Student: A methionine on a loop marks one side of this site, which belongs to an archaeal phosphotyrosine protein phosphatase I domain-containing protein.

The target sequence is: MNFPYKSVLVVCSVNVARSCMAEGFLRDCFSKNNLKIDVKSGGIASNARDGCLISIDAQDVMKEIGIELSDTSESIDLKKEEHRKLIKEADLILTLTEKHKEDILKFEEINNKSVFTIKEFAGENGDIEDPSMKGIEGFRLIRDEIKDCLMKGLQNSLGII

The starting design, a 63-residue minibinder, is: EVSEEEIEQIIQESKQYDKERLKRQIKKLEKFLKKNPGNKYAKIQLFIVKKILKEKEEEEKLQ

The predicted pose of the binder on its target:
């Protein structure tokens, strides 16, 4: 078993779509495999803000694959001092893009932590695009890309997906 | 508070949705605001989404 992490933080721009879908998939996967691994998410972009609701489109497309995202979950701005503990407590940080990775690496709380884009985690390169202006079909495509990348990365680490 | 850029983003995103999707969002925002009455972003979002829905309803009457 090559997955040495006990806590995962997923990072995107504003924490209402991509990171929420990734968080939901990981949490569901760990739960179904009886793994006690903590999963959280947050936003790192200049316009990230606490207290935004999850995208309805993200909720809809995740429900299509049997994963319920919370109706009451609120976005988290990782740049705020009060949330830096999420970075400090994480063993693994997964980002949706290279830009997110560059930005999170500037934080002192990173220290020696493992930081990968979701593409890198899957053994690939590139970014996972923002679905927000691409309609529900765009959300489905991005949901599937996130799922496939996470499954691929987890398969090599856990051997049970 | 909520910037002009954030307001414009909410407007542009809301214009992409049909009336039924906007109605669902209004219902979720109203439920959220009952439990979180001080959330200014959600209040502005609710106001904008309602305005966009009304505009789409007026457009339908002209067709």
């Amino acid at each position: 078993m090559n997955f040495p992490y006990k806590s995962v933080l997923v990072v995107c721009s504003v924490n209402v779509a991509r990171s929420c879908m990734a968080e939901g998939f990981l949490r569901d996967c760990f739960s179904k495999n009886n793994l006690k691994i903590d999963v959280k998410s947050g936003g790192i972009a200049s316009n990230a803000r606490d207290g935004c609701l999850i995208s309805i489109d993200a909720q809809d497309v995740m429900k299509e694959i049997g994963i319920e995202l919370s109706d009451t979950s609120e976005s988290i701005d990782l740049k705020k001092e009060e949330h830096r503990k999420l970075i400090k407590e994480a063993d693994l940080i997964l980002t949706l893009t290279e830009k997110h990775k560059e930005d999170i690496l500037k934080f002192e709380e990173i220290n020696n932590k493992s930081v990968f884009t979701i593409k890198e985690f899957a053994g690939e390169n590139g970014d996972i695009e923002d679905p927000s202006m691409k309609g529900i079909e765009g959300f489905r495509l991005i949901r599937d890309e996130i799922k496939d990348c996470l499954m691929k990365g987890l398969q090599n680490s856990l051997g049970i997906i | 508070e909520v910037s002009e850029e954030e307001i414009e983003q909410i407007i542009q995103e809301s214009k992409q949705y049909d009336k039924e999707r906007l109605k669902r969002q209004i219902k979720k925002l109203e439920k959220f605001l009952k439990k979180n009455p001080g959330n200014k972003y959600a209040k502005i979002q609710l106001f904008i989404v309602k305005k966009i829905l009304k505009e789409k309803e007026e457009e339908e009457k002209l067709q």

Tutor: Every structure and binding change we discuss is a computed prediction, not a measurement. Substitutions are always in the binder, and I say "target" whenever a residue belongs to the other chain.

Student: Would the first round's variant, Y17W with R24M and N36R, be preferred over the starting design?

Tutor: No, the start is predicted to bind better. Loop residue Y17 loses its hydrogen bond and packing with target D57, and position 24 on helix 2 trades a salt bridge to target D60 for contact with target I56. The new loop arginine reaches target E74 and the backbone of target T72, apparently without repaying those losses.

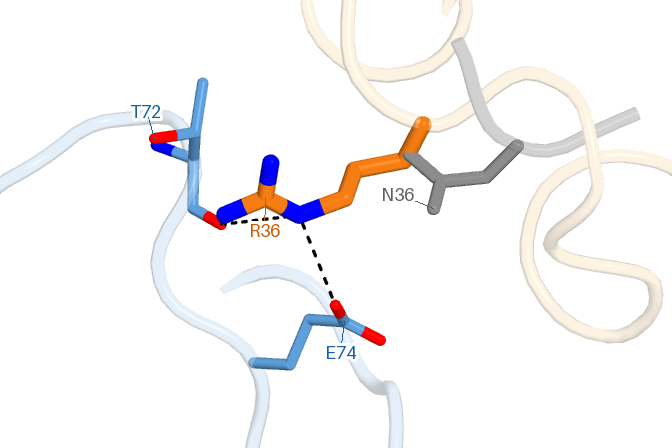
N36R beside target T72 and E74, with the old side chain gray, the new one orange and target residues blue. These views use one predicted model apiece and draw its polar contacts as dashes; the description keeps to bonds found in a majority of the models.

Student: Does E6D with R21Q and K28F bind more tightly or more loosely than the start?

Tutor: Far more loosely, by prediction. The variant cannot be placed reliably, so its contacts are unknown. The original helical residues form salt bridges with target R49, D57 and D71, respectively, and disturbing them together plausibly costs too much.

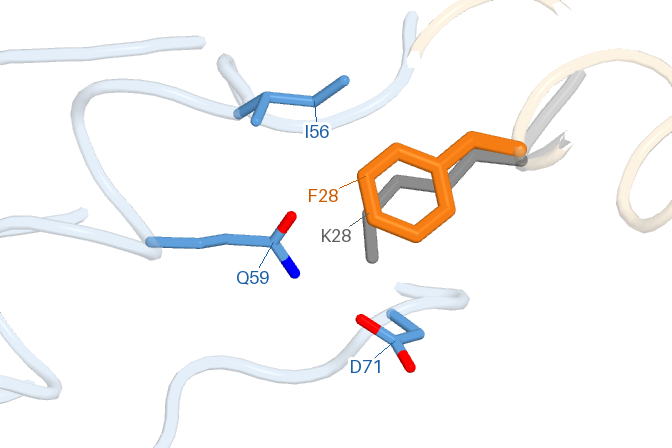
K28F laid onto the earlier design's pose, near target I56, Q59 and D71.

Student: How does binding shift, if at all, with E13N and N39E?

Tutor: Predicted binding shifts downward. Position 13 on helix 1 still rests against target M133, but loop position 39 loses its hydrogen bond to the backbone of target G51. Glutamate lacks asparagine's hydrogen-bond donor, which may contribute.

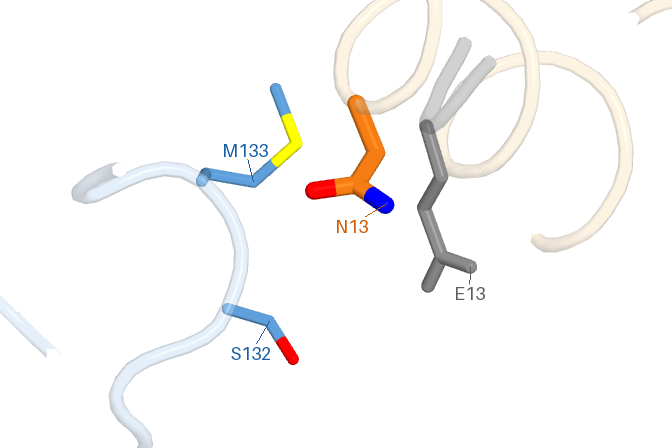
E13N near target S132 and M133.

Student: Following R21K, how does the binder compare with the start?

Tutor: It is predicted to bind far better and becomes the current lead. On helix 2, lysine lies against target I56 and pairs with target D57, just as arginine does. Nearby, K28 moves its packing from target I56 to target D71, and Y17 loses its hydrogen bond. The smaller charged group may fit better, but the contacts don't explain so large a gain.

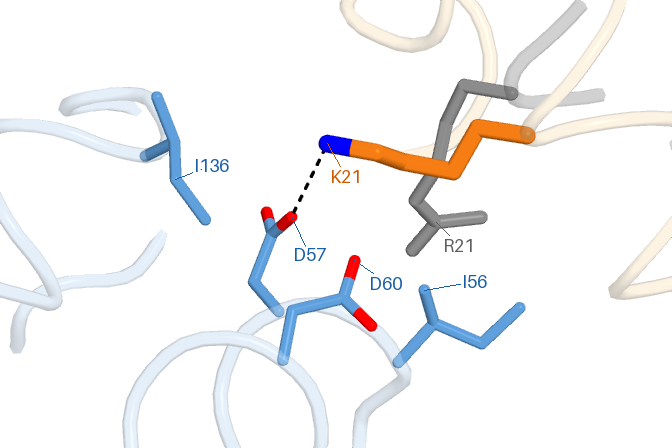
R21K among target I56, D57, D60 and I136.

Student: A colleague asks whether V2T with L29D and F32L binds more poorly than the current lead. Does it?

Tutor: Yes, the prediction is poorer. Loop position 2 still only grazes target R49, as position 29 on helix 2 does target L53. L32 keeps phenylalanine's contacts with target L53 and E74, while Q12 loses touch with target M133. Aspartate beside a hydrophobic leucine may be unfavorable, but no substitution is isolated here.

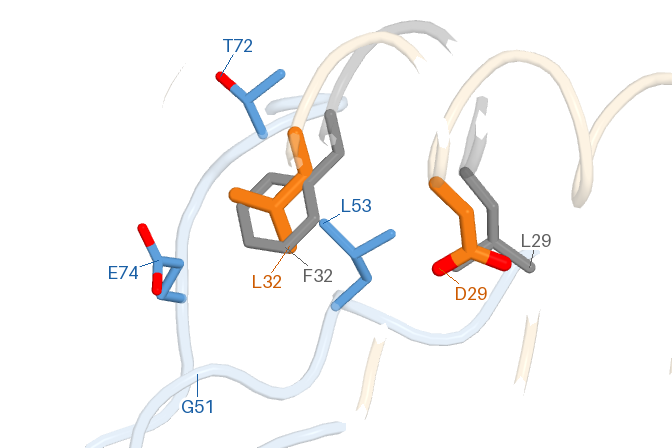
F32L and L29D near target G51, L53, T72 and E74.

Student: Would Q9E be preferred over the current lead?

Tutor: No, neither is predicted to bind better, so Q9 stays. This helix 1 glutamine has no lasting target contact, and glutamate merely brushes target N47.

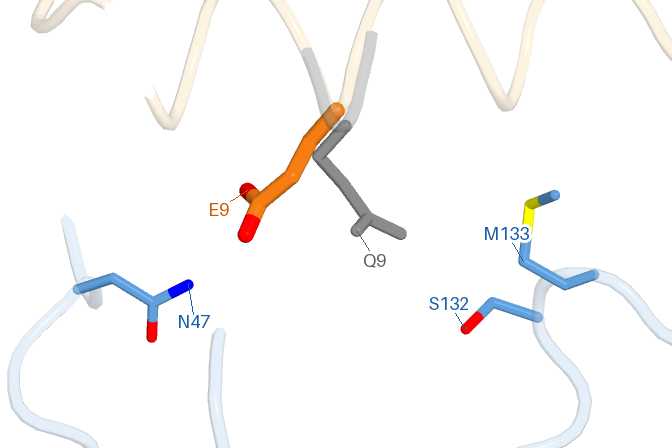
Q9E near target N47, S132 and M133.

Student: Does N39H make binding tighter or looser?

Tutor: Looser than the current lead, in the prediction. Histidine keeps the loop's hydrogen bond to the backbone of target G51 and adds packing there, so the contacts leave the decline unexplained.

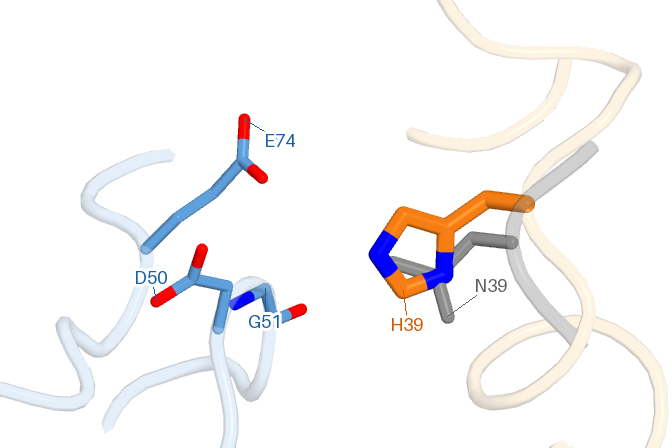
N39H near target D50, G51 and E74.

Student: Does binding shift from the current lead with R24Y?

Tutor: It shifts sharply downward, as computed. Tyrosine still touches target I56, but replaces the salt bridge to target D60 with packing and a neutral hydrogen bond. Neighboring K21 and K28 lose contacts too. I infer that this aspartate favors a positive partner.

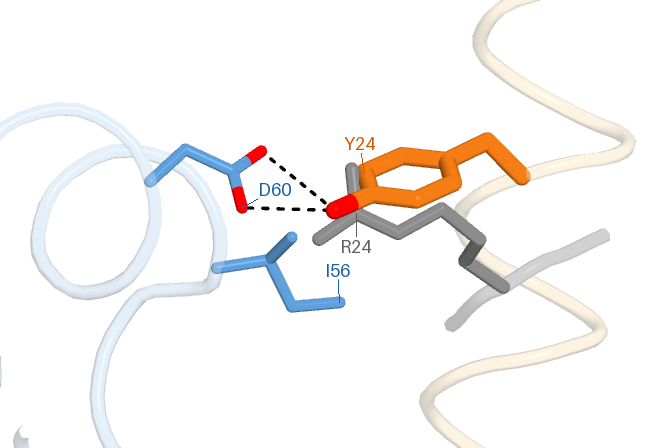
R24Y beside target I56 and D60.

Student: And following R24E, how does the binder compare?

Tutor: It is predicted to bind far worse than the current lead. Contact with target I56 survives, but a negative charge now sits near target D60. Although K21 picks up a salt bridge to that aspartate, it evidently cannot stand in for R24.

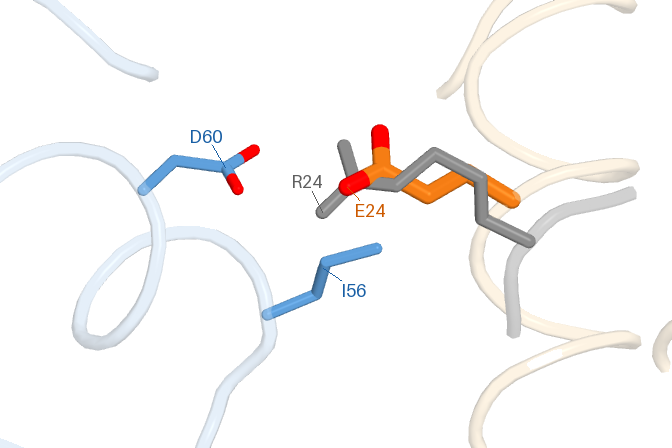
R24E beside target I56 and D60.

Student: Is R24E combined with Q25H and F32V any poorer than the current lead, or not?

Tutor: Far poorer, by prediction. Along helix 2, H25 makes fuller contact with target I56, and V32 retains target L53 and E74 while adding target T72. Yet E24 again faces target D60, and that substitution alone already produces a large decline.

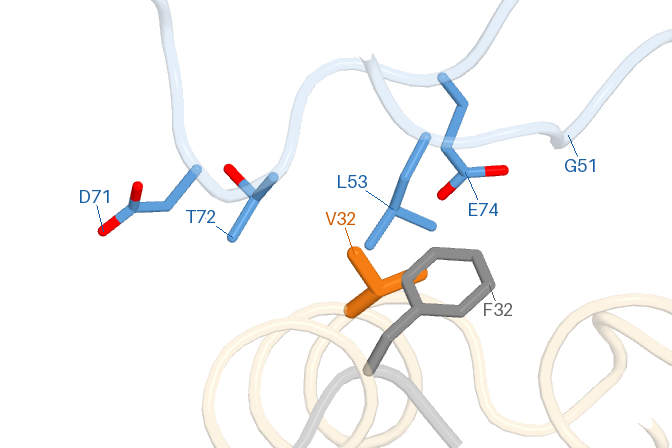
F32V among target G51, L53, D71, T72 and E74.

Student: Would Q12F with F32Q be preferred in the next round?

Tutor: Yes, it is predicted to bind better, and both join R21K in the current lead. On helix 1, F12 keeps the contact with target M133, offering an aromatic face that generally suits methionine. Q32 stays against target L53 and adds hydrogen bonds to target E74 and the backbone of target G51. Elsewhere, Q9 engages target S132 and M133, and Y17 regains its bond to target D57. Either substitution, or both, could be responsible.

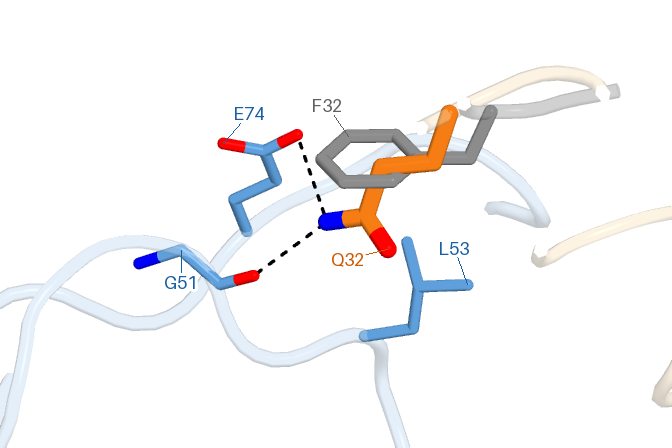
F32Q near target G51, L53 and E74.

Student: Does E6R with K28S and L29A bind more tightly or more loosely than this lead?

Tutor: More loosely, as modelled, and the binder shifts position. R6 gives up the salt bridge to target R49 and lies against target V14, V16 and C52. The short S28 hydrogen-bonds to target D71 but loses lysine's bond to target Q59, while A29 still only skims target L53. Lost charge pairing and reach may both matter.

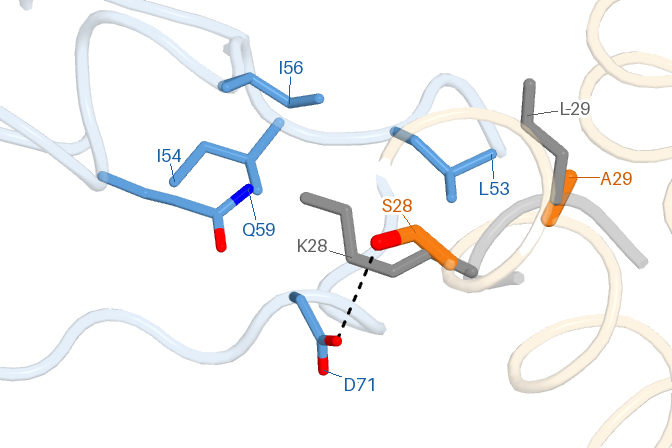
K28S and L29A near target L53, I54, I56, Q59 and D71.

Student: How does binding move, if at all, with E1L, E6K and Y41F?

Tutor: It falls far below the current lead in the prediction. The first residue loses its backbone hydrogen bond to target R49, and position 6 loses its salt bridge there. On helix 3, F41 preserves tyrosine's packing against target R49 and C52. I suspect the charge reversal beside that arginine, though it is never tried alone.

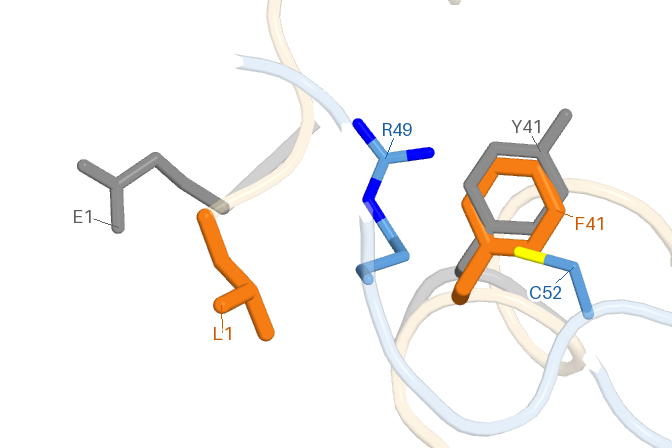
Y41F and E1L beside target R49 and C52.

Student: Following R24N, K28L and Q32Y, how does the binder compare with the current lead?

Tutor: Its computed binding is far worse. N24 hydrogen-bonds to target D71 instead of pairing with target D60. L28 touches target L53 and D71 but cannot hydrogen-bond to target Q59, and Y32 bonds to the backbone of target D50 in place of target G51 and E74. K21 also loses its salt bridge to target D57. Removing two positive charges from this acidic stretch is a likely cause.

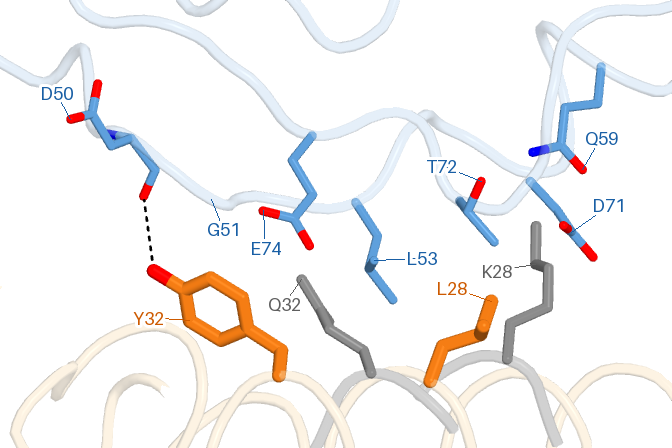
K28L and Q32Y among target D50, G51, L53, Q59, D71, T72 and E74.

Student: My colleague asks whether Q9E with Q25H and L29V binds more poorly. Does it?

Tutor: No, predicted binding is comparable, and the current lead stays. Each replacement does its predecessor's job: E9 engages target S132 and M133, H25 rests on target I56, and V29 grazes target L53.

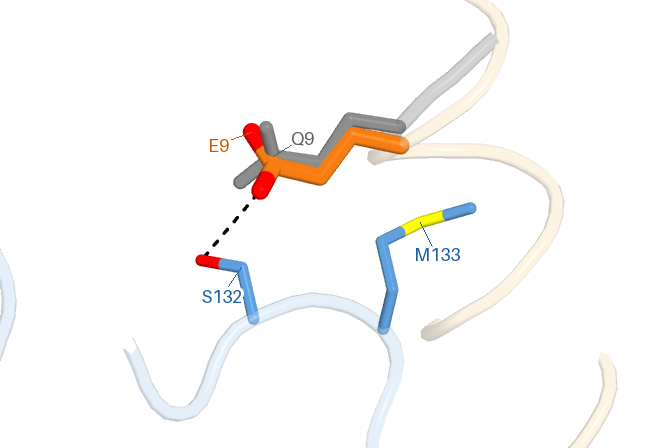
Q9E beside target S132 and M133.

Student: Would Q32L with N36H and N39H be preferred over the current lead?

Tutor: Yes, it is predicted to bind better, and all three carry forward. L32 gives up glutamine's hydrogen bonds and lies against target L53 and E74. In the loop, position 36 goes from no stable contact to packing and hydrogen bonding with target E74, while H39 bonds to the backbone of target D50 as well as target G51. N39H alone fares worse in an earlier round, so either its effect depends on its neighbors or the other substitutions outweigh it.

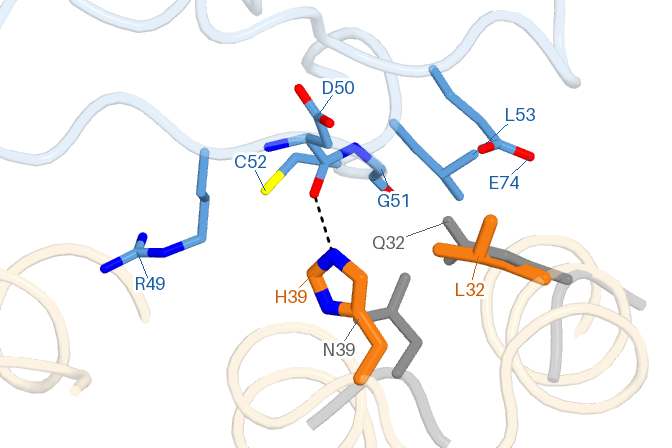
Q32L and N39H near target R49, D50, G51, C52, L53 and E74.

Student: Does K21N with Y41Q bind more tightly or more loosely than that?

Tutor: Far more loosely, by prediction, with no dependable placement to inspect. In the current lead, K21 touches target I56 and pairs with target D57 and D60, while Y41 covers target R49 and C52. Losing the charge, the ring or both could account for it.

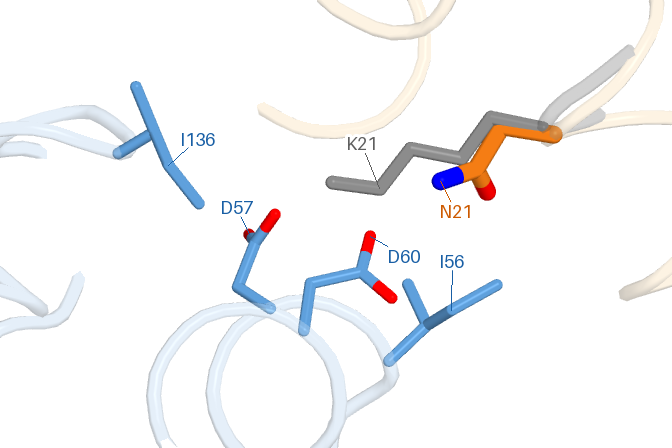
K21N laid onto the earlier design's pose, near target I56, D57, D60 and I136.

Student: Which design is best overall?

Tutor: The one carrying Q12F, R21K, F32L, N36H and N39H. It is predicted to bind far better than the start, with a confidently modelled interface.

Its sequence is: EVSEEEIEQIIFESKQYDKEKLKRQIKKLEKLLKKHPGHKYAKIQLFIVKKILKEKEEEEKLQ

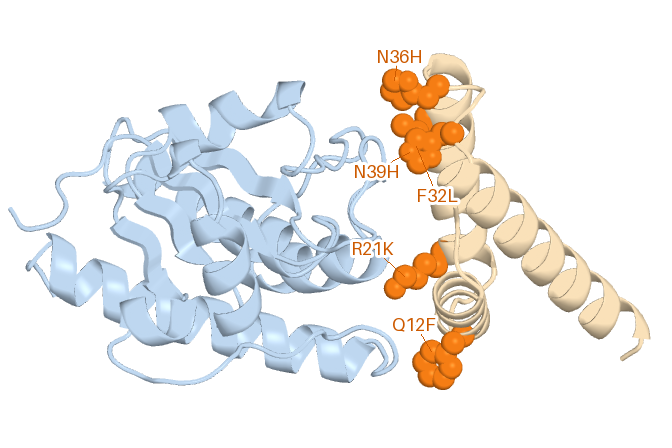
The final complex, with the target pale blue, the binder pale orange and side chains that differ from the start as orange spheres.

Student: So what does this target want from a binder?

Tutor: The predictions favor long, positive side chains on helix 2 that lie across target I56 and reach target D57, D60 and D71. Single substitutions support lysine at 21 and arginine at 24, whereas support for K28 comes only from combined changes. Y17 adds a ring and a hydrogen bond at target D57.

Around target R49, the favored designs keep an acidic E6 and an aromatic Y41. At target M133, they offer F12 and a polar residue at 9 that also bonds to target S132. Leucine at 32 and histidines at 36 and 39 are favored as a set, covering target L53, E74 and the backbone of target D50 and G51. Positions 9, 25 and 29 tolerate some change.

Above all, the predictions argue against removing or reversing the charge at 24. With less certainty, they also discourage neutral residues at 21 and 28, positive ones at 6, and acidic ones at 29 or 39. Extra contacts elsewhere seem a poor exchange for the central salt bridges.